# Side-chain swaps in a minibinder against a thiol-disulfide oxidoreductase

An arginine on a helix of the target, a thiol-disulfide oxidoreductase from Streptomycetaceae, offers a binder two kinds of chemistry: a charged tip for a salt bridge and an aliphatic stem for packing. The starting design, a 93-residue minibinder, uses both. Every structure and outcome here is a computed prediction, and none rests on measurement.

Target sequence: MSEPVIVFDGTCGFCRTTVMHLARSRRLRLSGRLRAYQAVDLAIYGLTEQDARERMWLMHDGHLQGGAQAFAAWFATGSPVARRIGRALTLPGVRQVAEATYRLIARNRHRIPGPWEHTCAI

Starting binder sequence: SKEVRRIRRRFKRIAAEFKNMEYTEDTEALIFVLAKQYVRNMKKALGLEESEALSEHDIKLMVSRVFKAGKEKGKSLYDVMLIIMAIVNVNLN

Structure prediction before any mutation:
């Protein structure tokens, strides 16, 4: 069984900070390797550079998931609390809201204030 | 200049994110990506061409050496990133 791999935009401050904070959470105890898309061969994951720039991805046991569903799958690797959050994200209604929220944040991530000035330069 | 100071301050802030990160192949790769971005931003701010001074190969080698030395000496990855920043600053002056 392989360890999950989280593929994210390493130069996007918002994206990187979020992934690193979640990975450090002692309450969530999430599993997985954190790989900046800039540092890996995206063909191994079946991804284009554009795919990786647009959203976060999770690869586990040959299954690739993106966006809000990548977060759900990542949380499923964690503590009982994390697994509950992950399951909740897959519920009808919640899933649609989570994915819509994810898309809104992803489109506007360069406008979100914080320590990531200039890291999501496009 | 103001822009150079801003870039350095931001890199220090990013470096602080690494205080509790472990020495792994993945963290070395991420630090390399961030070091490349830092060098690119600094070259722009200093009016240097992409081909001047630190090449991608130079940056890769520098990161690899500082990462290895930091691990051997028990330094945090925060300290590793600050050392990388210092080396870049010296090389772009």
């Amino acid at each position: 069984m392989s360890e999950p791999v989280i593929v994210f935009d390493g130069t996007c401050g918002f994206c990187r900070t979020t992934v690193m904070h979640l990975a450090r959470s002692r309450r969530l105890r999430l599993s997985g390797r954190l790989r900046a898309y800039q540092a890996v061969d995206l063909a191994i994951y079946g991804l284009t550079e554009q795919d990786a720039r647009e959203r976060m991805w999770l690869m586990h046991d040959g299954h690739l998931q993106g966006g809000a569903q990548a977060f759900a799958a990542w949380f499923a690797t964690g503590s009982p609390v994390a697994r509950r959050i992950g399951r909740a994200l897959t519920l009808p209604g919640v899933r649609q809201v989570a994915e819509a929220t994810y898309r809104l944040i992803a489109r506007n991530r360069h406008r979100i204030p914080g320590p990531w000035e200039h890291t999501c330069a496009i | 200049s103001k822009e150079v100071r801003r870039i350095r301050r931001r890199f220090k802030r990013i470096a602080a994110e690494f205080k509790n990160m472990e020495y792994t192949e993945d963290t070395e790769a991420l630090i390399f990506v961030l070091a490349k971005q830092y060098v690119r931003n600094m070259k722009k701010a200093l009016g240097l061409e992409e081909s001047e001074a630190l090449s991608e190969h130079d940056i890769k080698l520098m990161v690899s050496r500082v990462f290895k030395a930091g691990k051997e000496k028990g330094k945090s990855l925060y300290d590793v990133m600050l050392i990388i920043m210092a080396i870049v600053n010296v090389n772009l002056n």

This arginine, target Arg16, pairs with Glu17 of the binder's first helix and touches binder Ile14, Leu30 and Leu34. The binder's second helix also reaches target Arg33 and Arg35, on a strand. Each mutant is made from, and compared with, the best design so far, called the parent sequence.

## R10Q and Q37D

Set against the parent sequence, the R10Q/Q37D mutant is predicted to bind about equally well. In the first helix, binder Arg10 packs against target Glu117 and Thr119 and hydrogen-bonds to the Glu117 backbone, whereas Gln10 rests on target His118. In the second helix, Asp37 keeps the contact that Gln37 makes with target Thr11. The arginine seems dispensable in this pairing, but neither swap is kept.

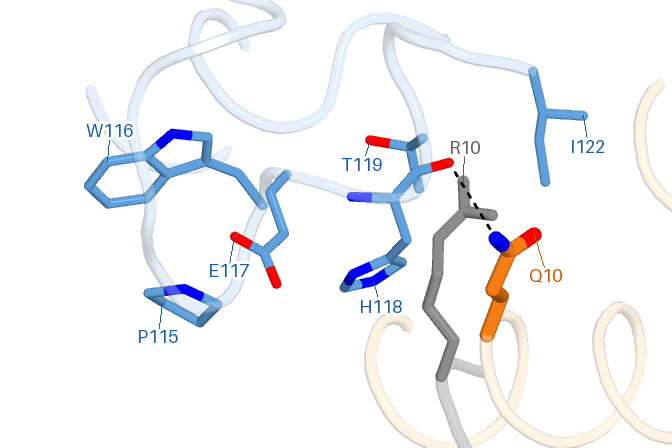
R10Q beside target Glu117, His118 and Thr119, with the old side chain gray, the new one orange and target residues blue. Here and below, any dashes link polar atoms that lie close in one sampled model; the discussion ignores those that don't recur across predictions.

## R10Q and F18W

Modeling suggests that, with R10Q and F18W, the binder loses much of its affinity. It docks differently, and neither new residue holds a target contact, whereas Phe18 in the parent's first helix lies against target Met20. Since the previous mutant tolerates R10Q, suspicion falls on the bulky tryptophan, although it is not tested alone.

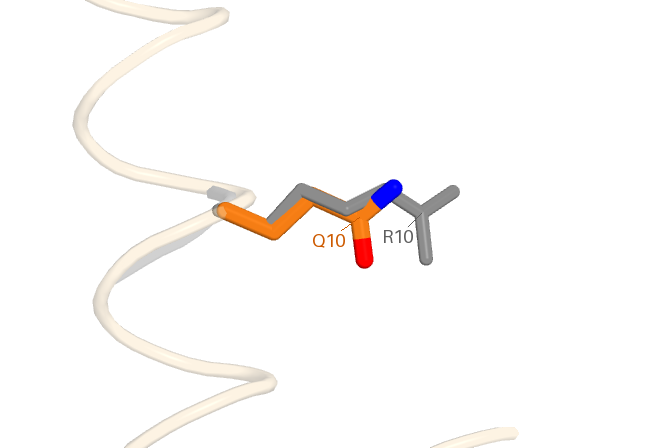
R10Q, with the old binder laid onto the new pose and no target residue close enough to draw.

## E17D and L30M

For E17D with L30M, predicted binding holds steady. Binder Glu17 had paired with target Arg16 and hydrogen-bonded to target Thr17, while Leu30 had packed on target Phe8, Gly10 and Arg16. The mutant adopts another pose, in which neither replacement has a lasting contact. These losses do not explain the level outcome, and the parent sequence stays.

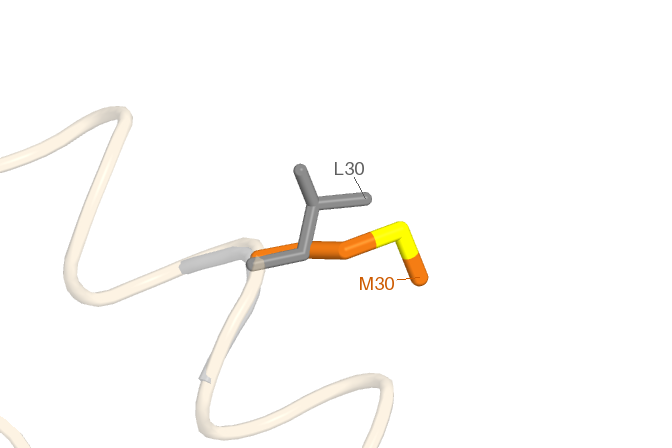
L30M, with the old binder superposed on the new pose and no target residue within drawing range.

## V33I and L34I

The computed effect of V33I and L34I on binding is detrimental. In the parent's second helix, Val33 sits against target Gln38 and Ala39, and Leu34 against target Arg16. Both contacts vanish as the binder changes pose. Isoleucine preserves hydrophobicity but adds bulk at one position and moves the branch point at the other, so shape may matter here.

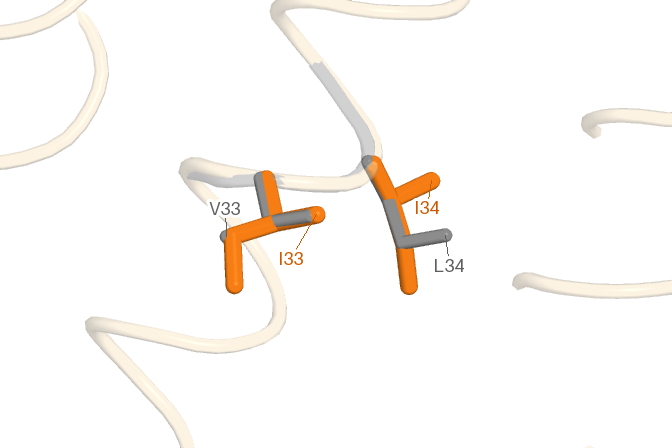
V33I and L34I, with the old binder laid onto the new pose and no target residue near enough to show.

## R10G and F18Y

With R10G and F18Y, the modeled interaction is far weaker than that of the parent sequence. Binder Gly10 only grazes target Thr119, giving up the arginine's hold on Glu117. Tyr18 still meets target Met20, but the pose shifts and binder Glu17 loses its bonds to target Arg16 and Thr17. Glycine may loosen the first helix, though the tyrosine could also contribute.

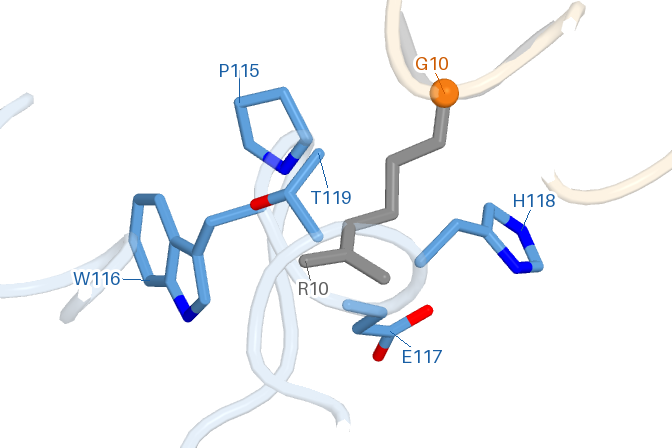
R10G near target Glu117, His118 and Thr119.

## K36R and H57K

The K36R/H57K mutant shows improved predicted binding. In the binder's second helix, Lys36 has no stable contact, while Arg36 just reaches target Gln38. Position 57, in the third helix, engages the target with neither residue. Arginine's broad polar tip may help, but so faint a contact cannot assign the credit. Both swaps enter the parent sequence.

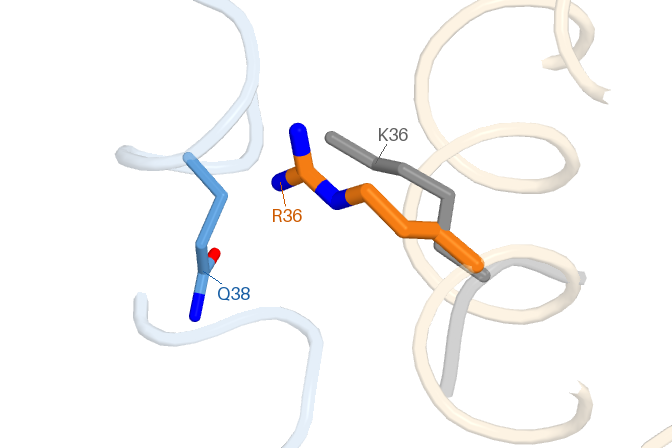
K36R next to target Gln38.

## R36H

Compared with the new parent sequence, R36H is predicted to bind far less well. The light touch of binder Arg36 on target Gln38 disappears, and the binder settles elsewhere. Histidine is shorter and usually uncharged, so reach or charge may count, although the lost contact is small for such a drop.

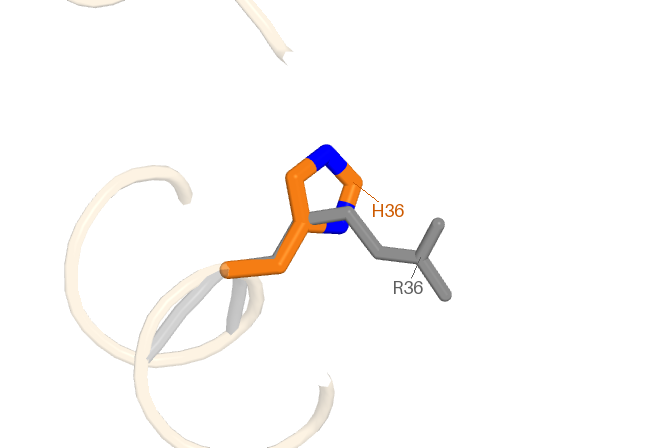
R36H, with the old binder overlaid on the new pose and no target residue close enough to draw.

## L34I and Q37S

Modeling suggests that L34I with Q37S sharply lowers affinity. No reliable pose emerges, so nothing can replace the known packing of binder Leu34 on target Arg16 and Gln37 on target Thr11 in the description. Both mutants carrying L34I fare poorly, which hints that leucine fits better, but each includes a second swap.

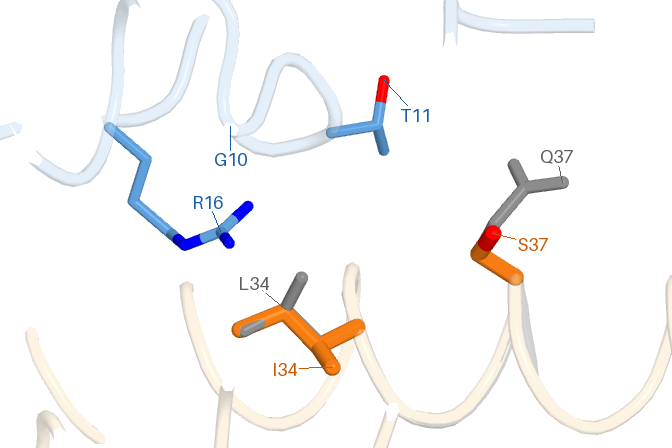
L34I and Q37S, laid onto the earlier design's pose, near target Gly10, Thr11 and Arg16.

## R40K

For R40K, predicted binding is essentially level. Neither residue at this second-helix position contacts the target steadily, and the positive charge is conserved. A backbone hydrogen bond from binder Asn20 to target Arg24 lapses without evident cost. The parent sequence retains Arg40.

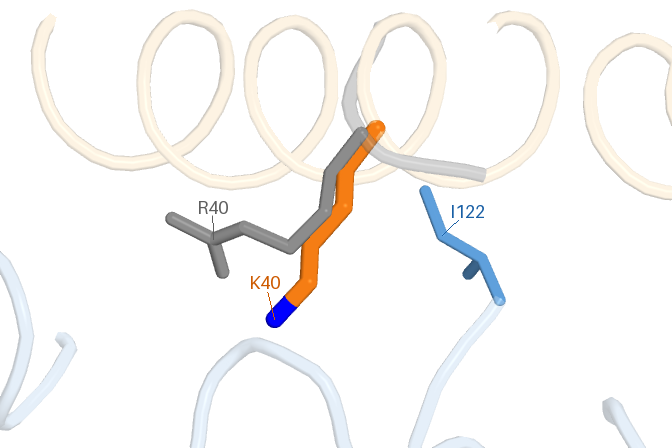
R40K near target Ile122.

## E25V

The predicted effect of E25V is strongly detrimental. Binder Glu25, early in the second helix, only brushes target Arg33 in the parent sequence; Val25 makes no stable contact, and the pose changes. An acid near this arginine-bearing strand may help orient the binder even without close contact.

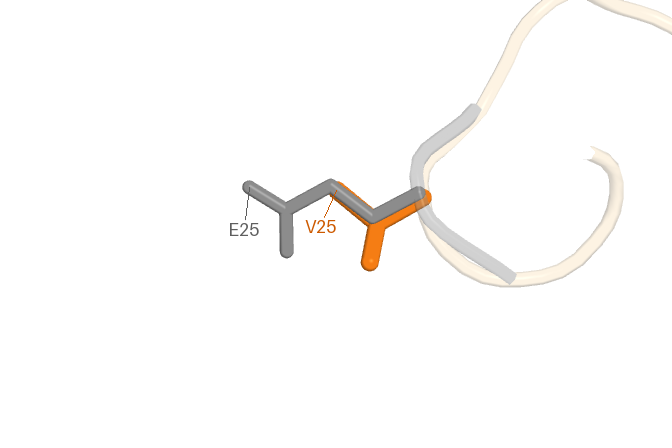
E25V, with the old binder laid onto the new pose and no target residue within drawing range.

## I14L and F18P

With I14L and F18P, binding is expected to be weaker than that of the parent sequence. Binder Ile14 had packed on target Arg16 and Glu117, and Phe18 on target Met20. In the mutant's different pose, neither position engages the target. Proline lacks the backbone NH that a helix needs, making it the likelier culprit.

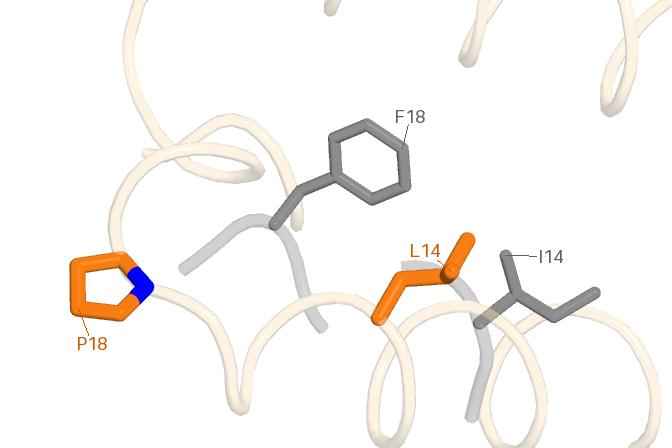
I14L and F18P, with the old binder superposed on the new pose and no target residue near enough to show.

## A29E

The A29E mutant shows stronger predicted binding. Binder Ala29, in the second helix, scarcely reaches target Ala39, whereas Glu29 packs on Ala39 and Arg35 and forms a salt bridge with the latter. Binder Asp26 gives up its own bridge to Arg35 and hydrogen-bonds to the backbone of target Leu34. Binder Val33 gains packing on target Ala36, and binder Arg36 bonds to the Gln38 backbone, though binder Glu17 loses its hydrogen bond to target Thr17.

The new acid apparently takes over Arg35 and seats the helix more closely. A29E is carried forward.

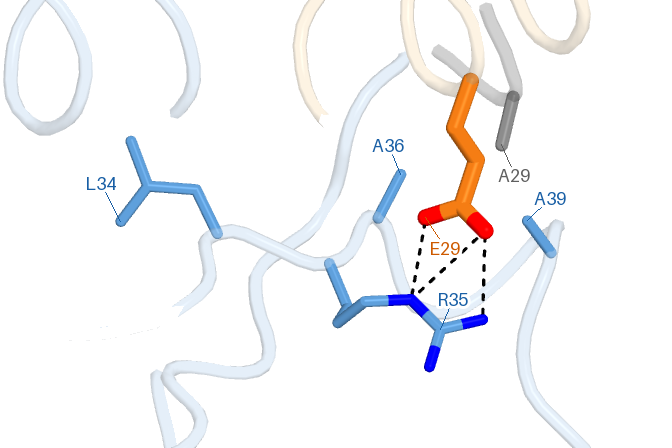
A29E beside target Leu34, Arg35, Ala36 and Ala39.

## D58A

Set against this parent sequence, D58A is indistinguishable in predicted binding. Neither residue at this third-helix position has a steady target contact, which fits the indifference to charge. The swap is not kept.

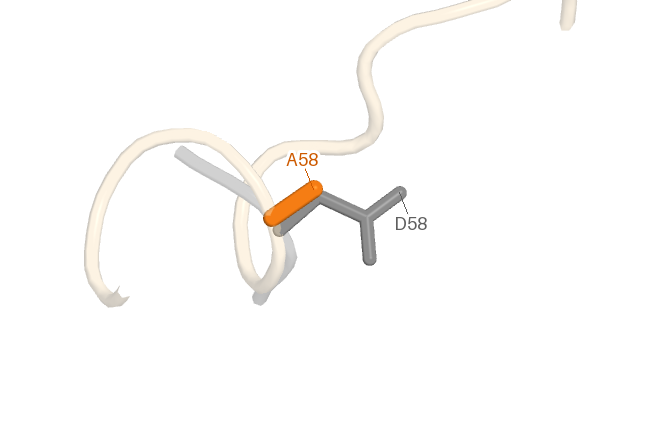
D58A, with no target residue close enough to draw.

## I14E

Modeling suggests that the binder retains its affinity upon I14E. Packing of binder Ile14 on target Arg16 dwindles to a marginal touch, and the new acid forms no salt bridge with it. Binder Glu17 gains packing on target Thr17, perhaps compensating. Ile14 remains in the parent sequence.

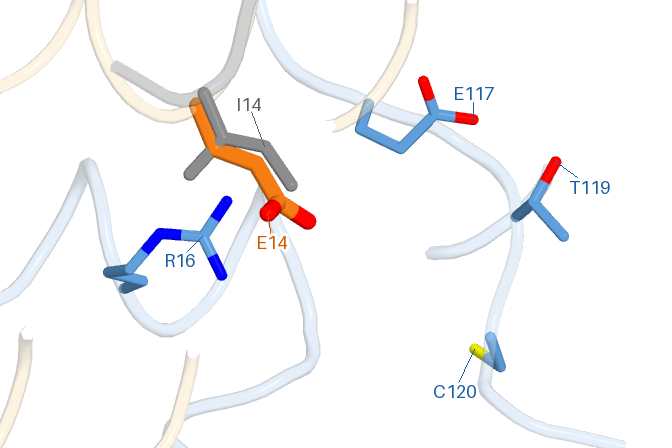
I14E near target Arg16, Glu117 and Thr119.

## F18T and E29D

For F18T with E29D, predicted binding deteriorates greatly. Binder Thr18 loses the contact with target Met20, and binder Asn20 and Met21 let go of target Arg24. Asp29 keeps the salt bridge to target Arg35 but no longer packs against it. Binder Asp26 returns from the Leu34 backbone to Arg35, and binder Glu17 again bonds to target Thr17. Keeping the charge pair is evidently insufficient, but either swap could be responsible.

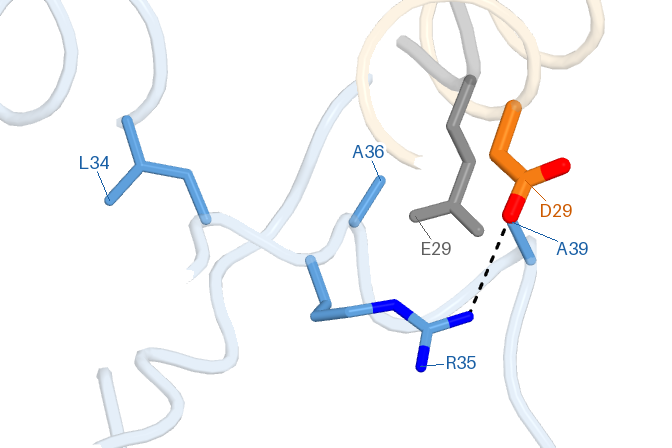
E29D beside target Leu34, Arg35, Ala36 and Ala39.

## R10Y and E29Q

The computed effect of R10Y and E29Q is highly unfavorable. Binder Tyr10 hardly meets target Glu117 and lacks the arginine's hydrogen bond to Thr119. Gln29 preserves packing on target Arg35 and Ala39 and bonds to the backbone of target Ala36, but cannot form a salt bridge. Binder Arg13 also loses its bridge to Glu117, and Asn20 its bond to target Arg24. Lost charge pairing on both helices plausibly outweighs a regained bond between binder Glu17 and target Thr17.

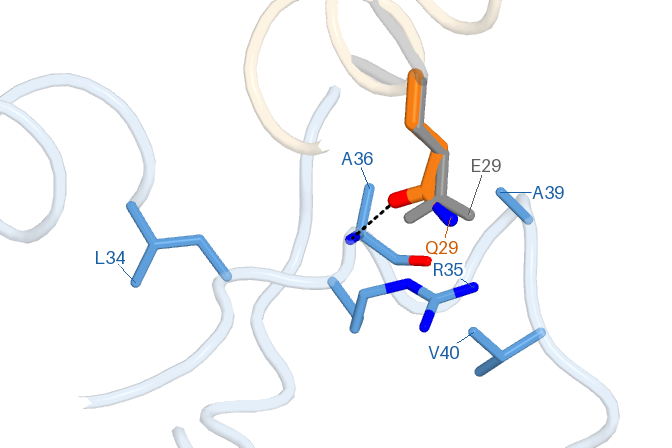
E29Q beside target Arg35, Ala36 and Ala39.

## N20Y and M21Y

With N20Y and M21Y, the modeled interaction is stronger than that of the parent sequence. Both positions lie in the loop between the binder's first two helices. Tyr20 maintains the backbone hydrogen bond to target Arg24, and Tyr21, like the methionine, packs on target Met20 and Arg24. Binder Phe18 leaves Met20, while Glu17 gains packing on target Thr17. An aromatic face suits methionine and arginine side chains, which may explain the gain, though neither tyrosine is tested alone. Both are carried forward.

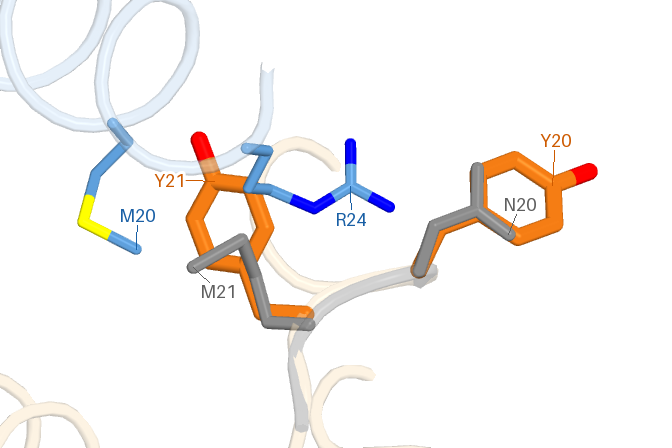
N20Y and M21Y beside target Met20 and Arg24.

## Y21F and V33P

The Y21F/V33P mutant shows reduced predicted binding. The pose changes, removing the contacts of binder position 21 with target Met20 and Arg24, and of position 33 with target Ala36, Gln38 and Ala39. Proline probably distorts the second helix, so this says little about the tyrosine's hydroxyl.

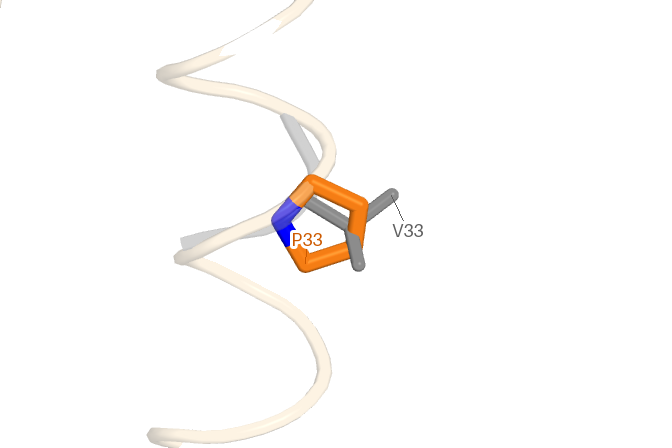
V33P, with the old binder laid onto the new pose and no target residue near enough to show.

## E29R

Relative to the parent sequence, E29R is predicted to bind far more weakly. Binder Arg29 loses the glutamate's packing and its salt bridge to target Arg35. As the pose shifts, the bridges from binder Arg10 to target Glu117 and from binder Asp26 to target Arg33 also break. Repulsion from Arg35 is the natural inference.

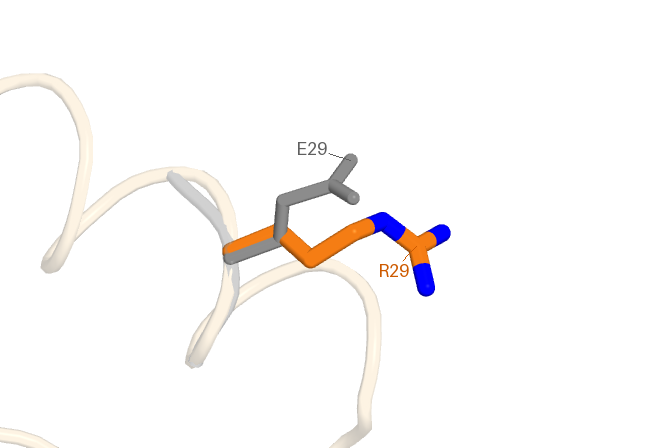
E29R, with the old binder overlaid on the new pose and no target residue within drawing range.

## What the target asks of a binder

The best design carries N20Y, M21Y, A29E, K36R and H57K. It is predicted to bind far better than the starting design, with a confidently modeled interface.

Final binder sequence: SKEVRRIRRRFKRIAAEFKYYEYTEDTEELIFVLARQYVRNMKKALGLEESEALSEKDIKLMVSRVFKAGKEKGKSLYDVMLIIMAIVNVNLN

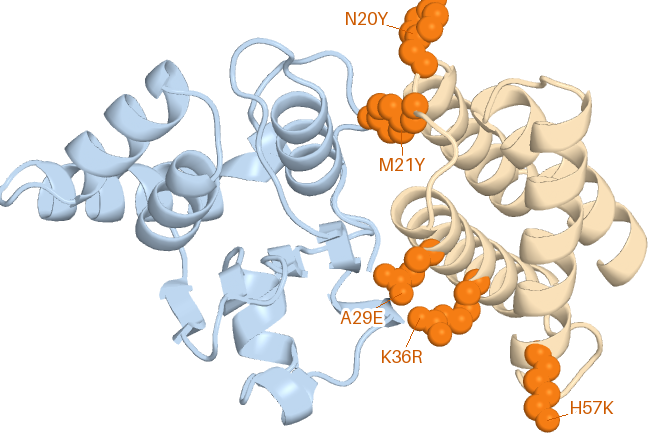
The final complex, with the target pale blue, the binder pale orange and side chains that differ from the start as orange spheres.

The predictions favor an acidic start to the binder's second helix, with Glu25 and Asp26 facing target Arg33 and, most clearly, Glu29 facing target Arg35. Further along, binder Leu30, Val33 and Leu34 supply nonpolar packing, and the long Arg36 reaches the backbone of target Gln38. In the binder's loop, the tyrosine pair is favored beside target Met20 and Arg24. On the first helix, Glu17 pairs with target Arg16 and Arg10 with target Glu117, although some mutants lose these contacts without predicted cost. Binder positions 14, 40 and 58 each tolerate a single swap.

The predictions argue against arginine at binder position 29, valine at 25 and histidine at 36. Less firmly, because the swaps come in pairs, they discourage isoleucine at 34, replacement of Phe18, and proline or glycine in the contacting helices.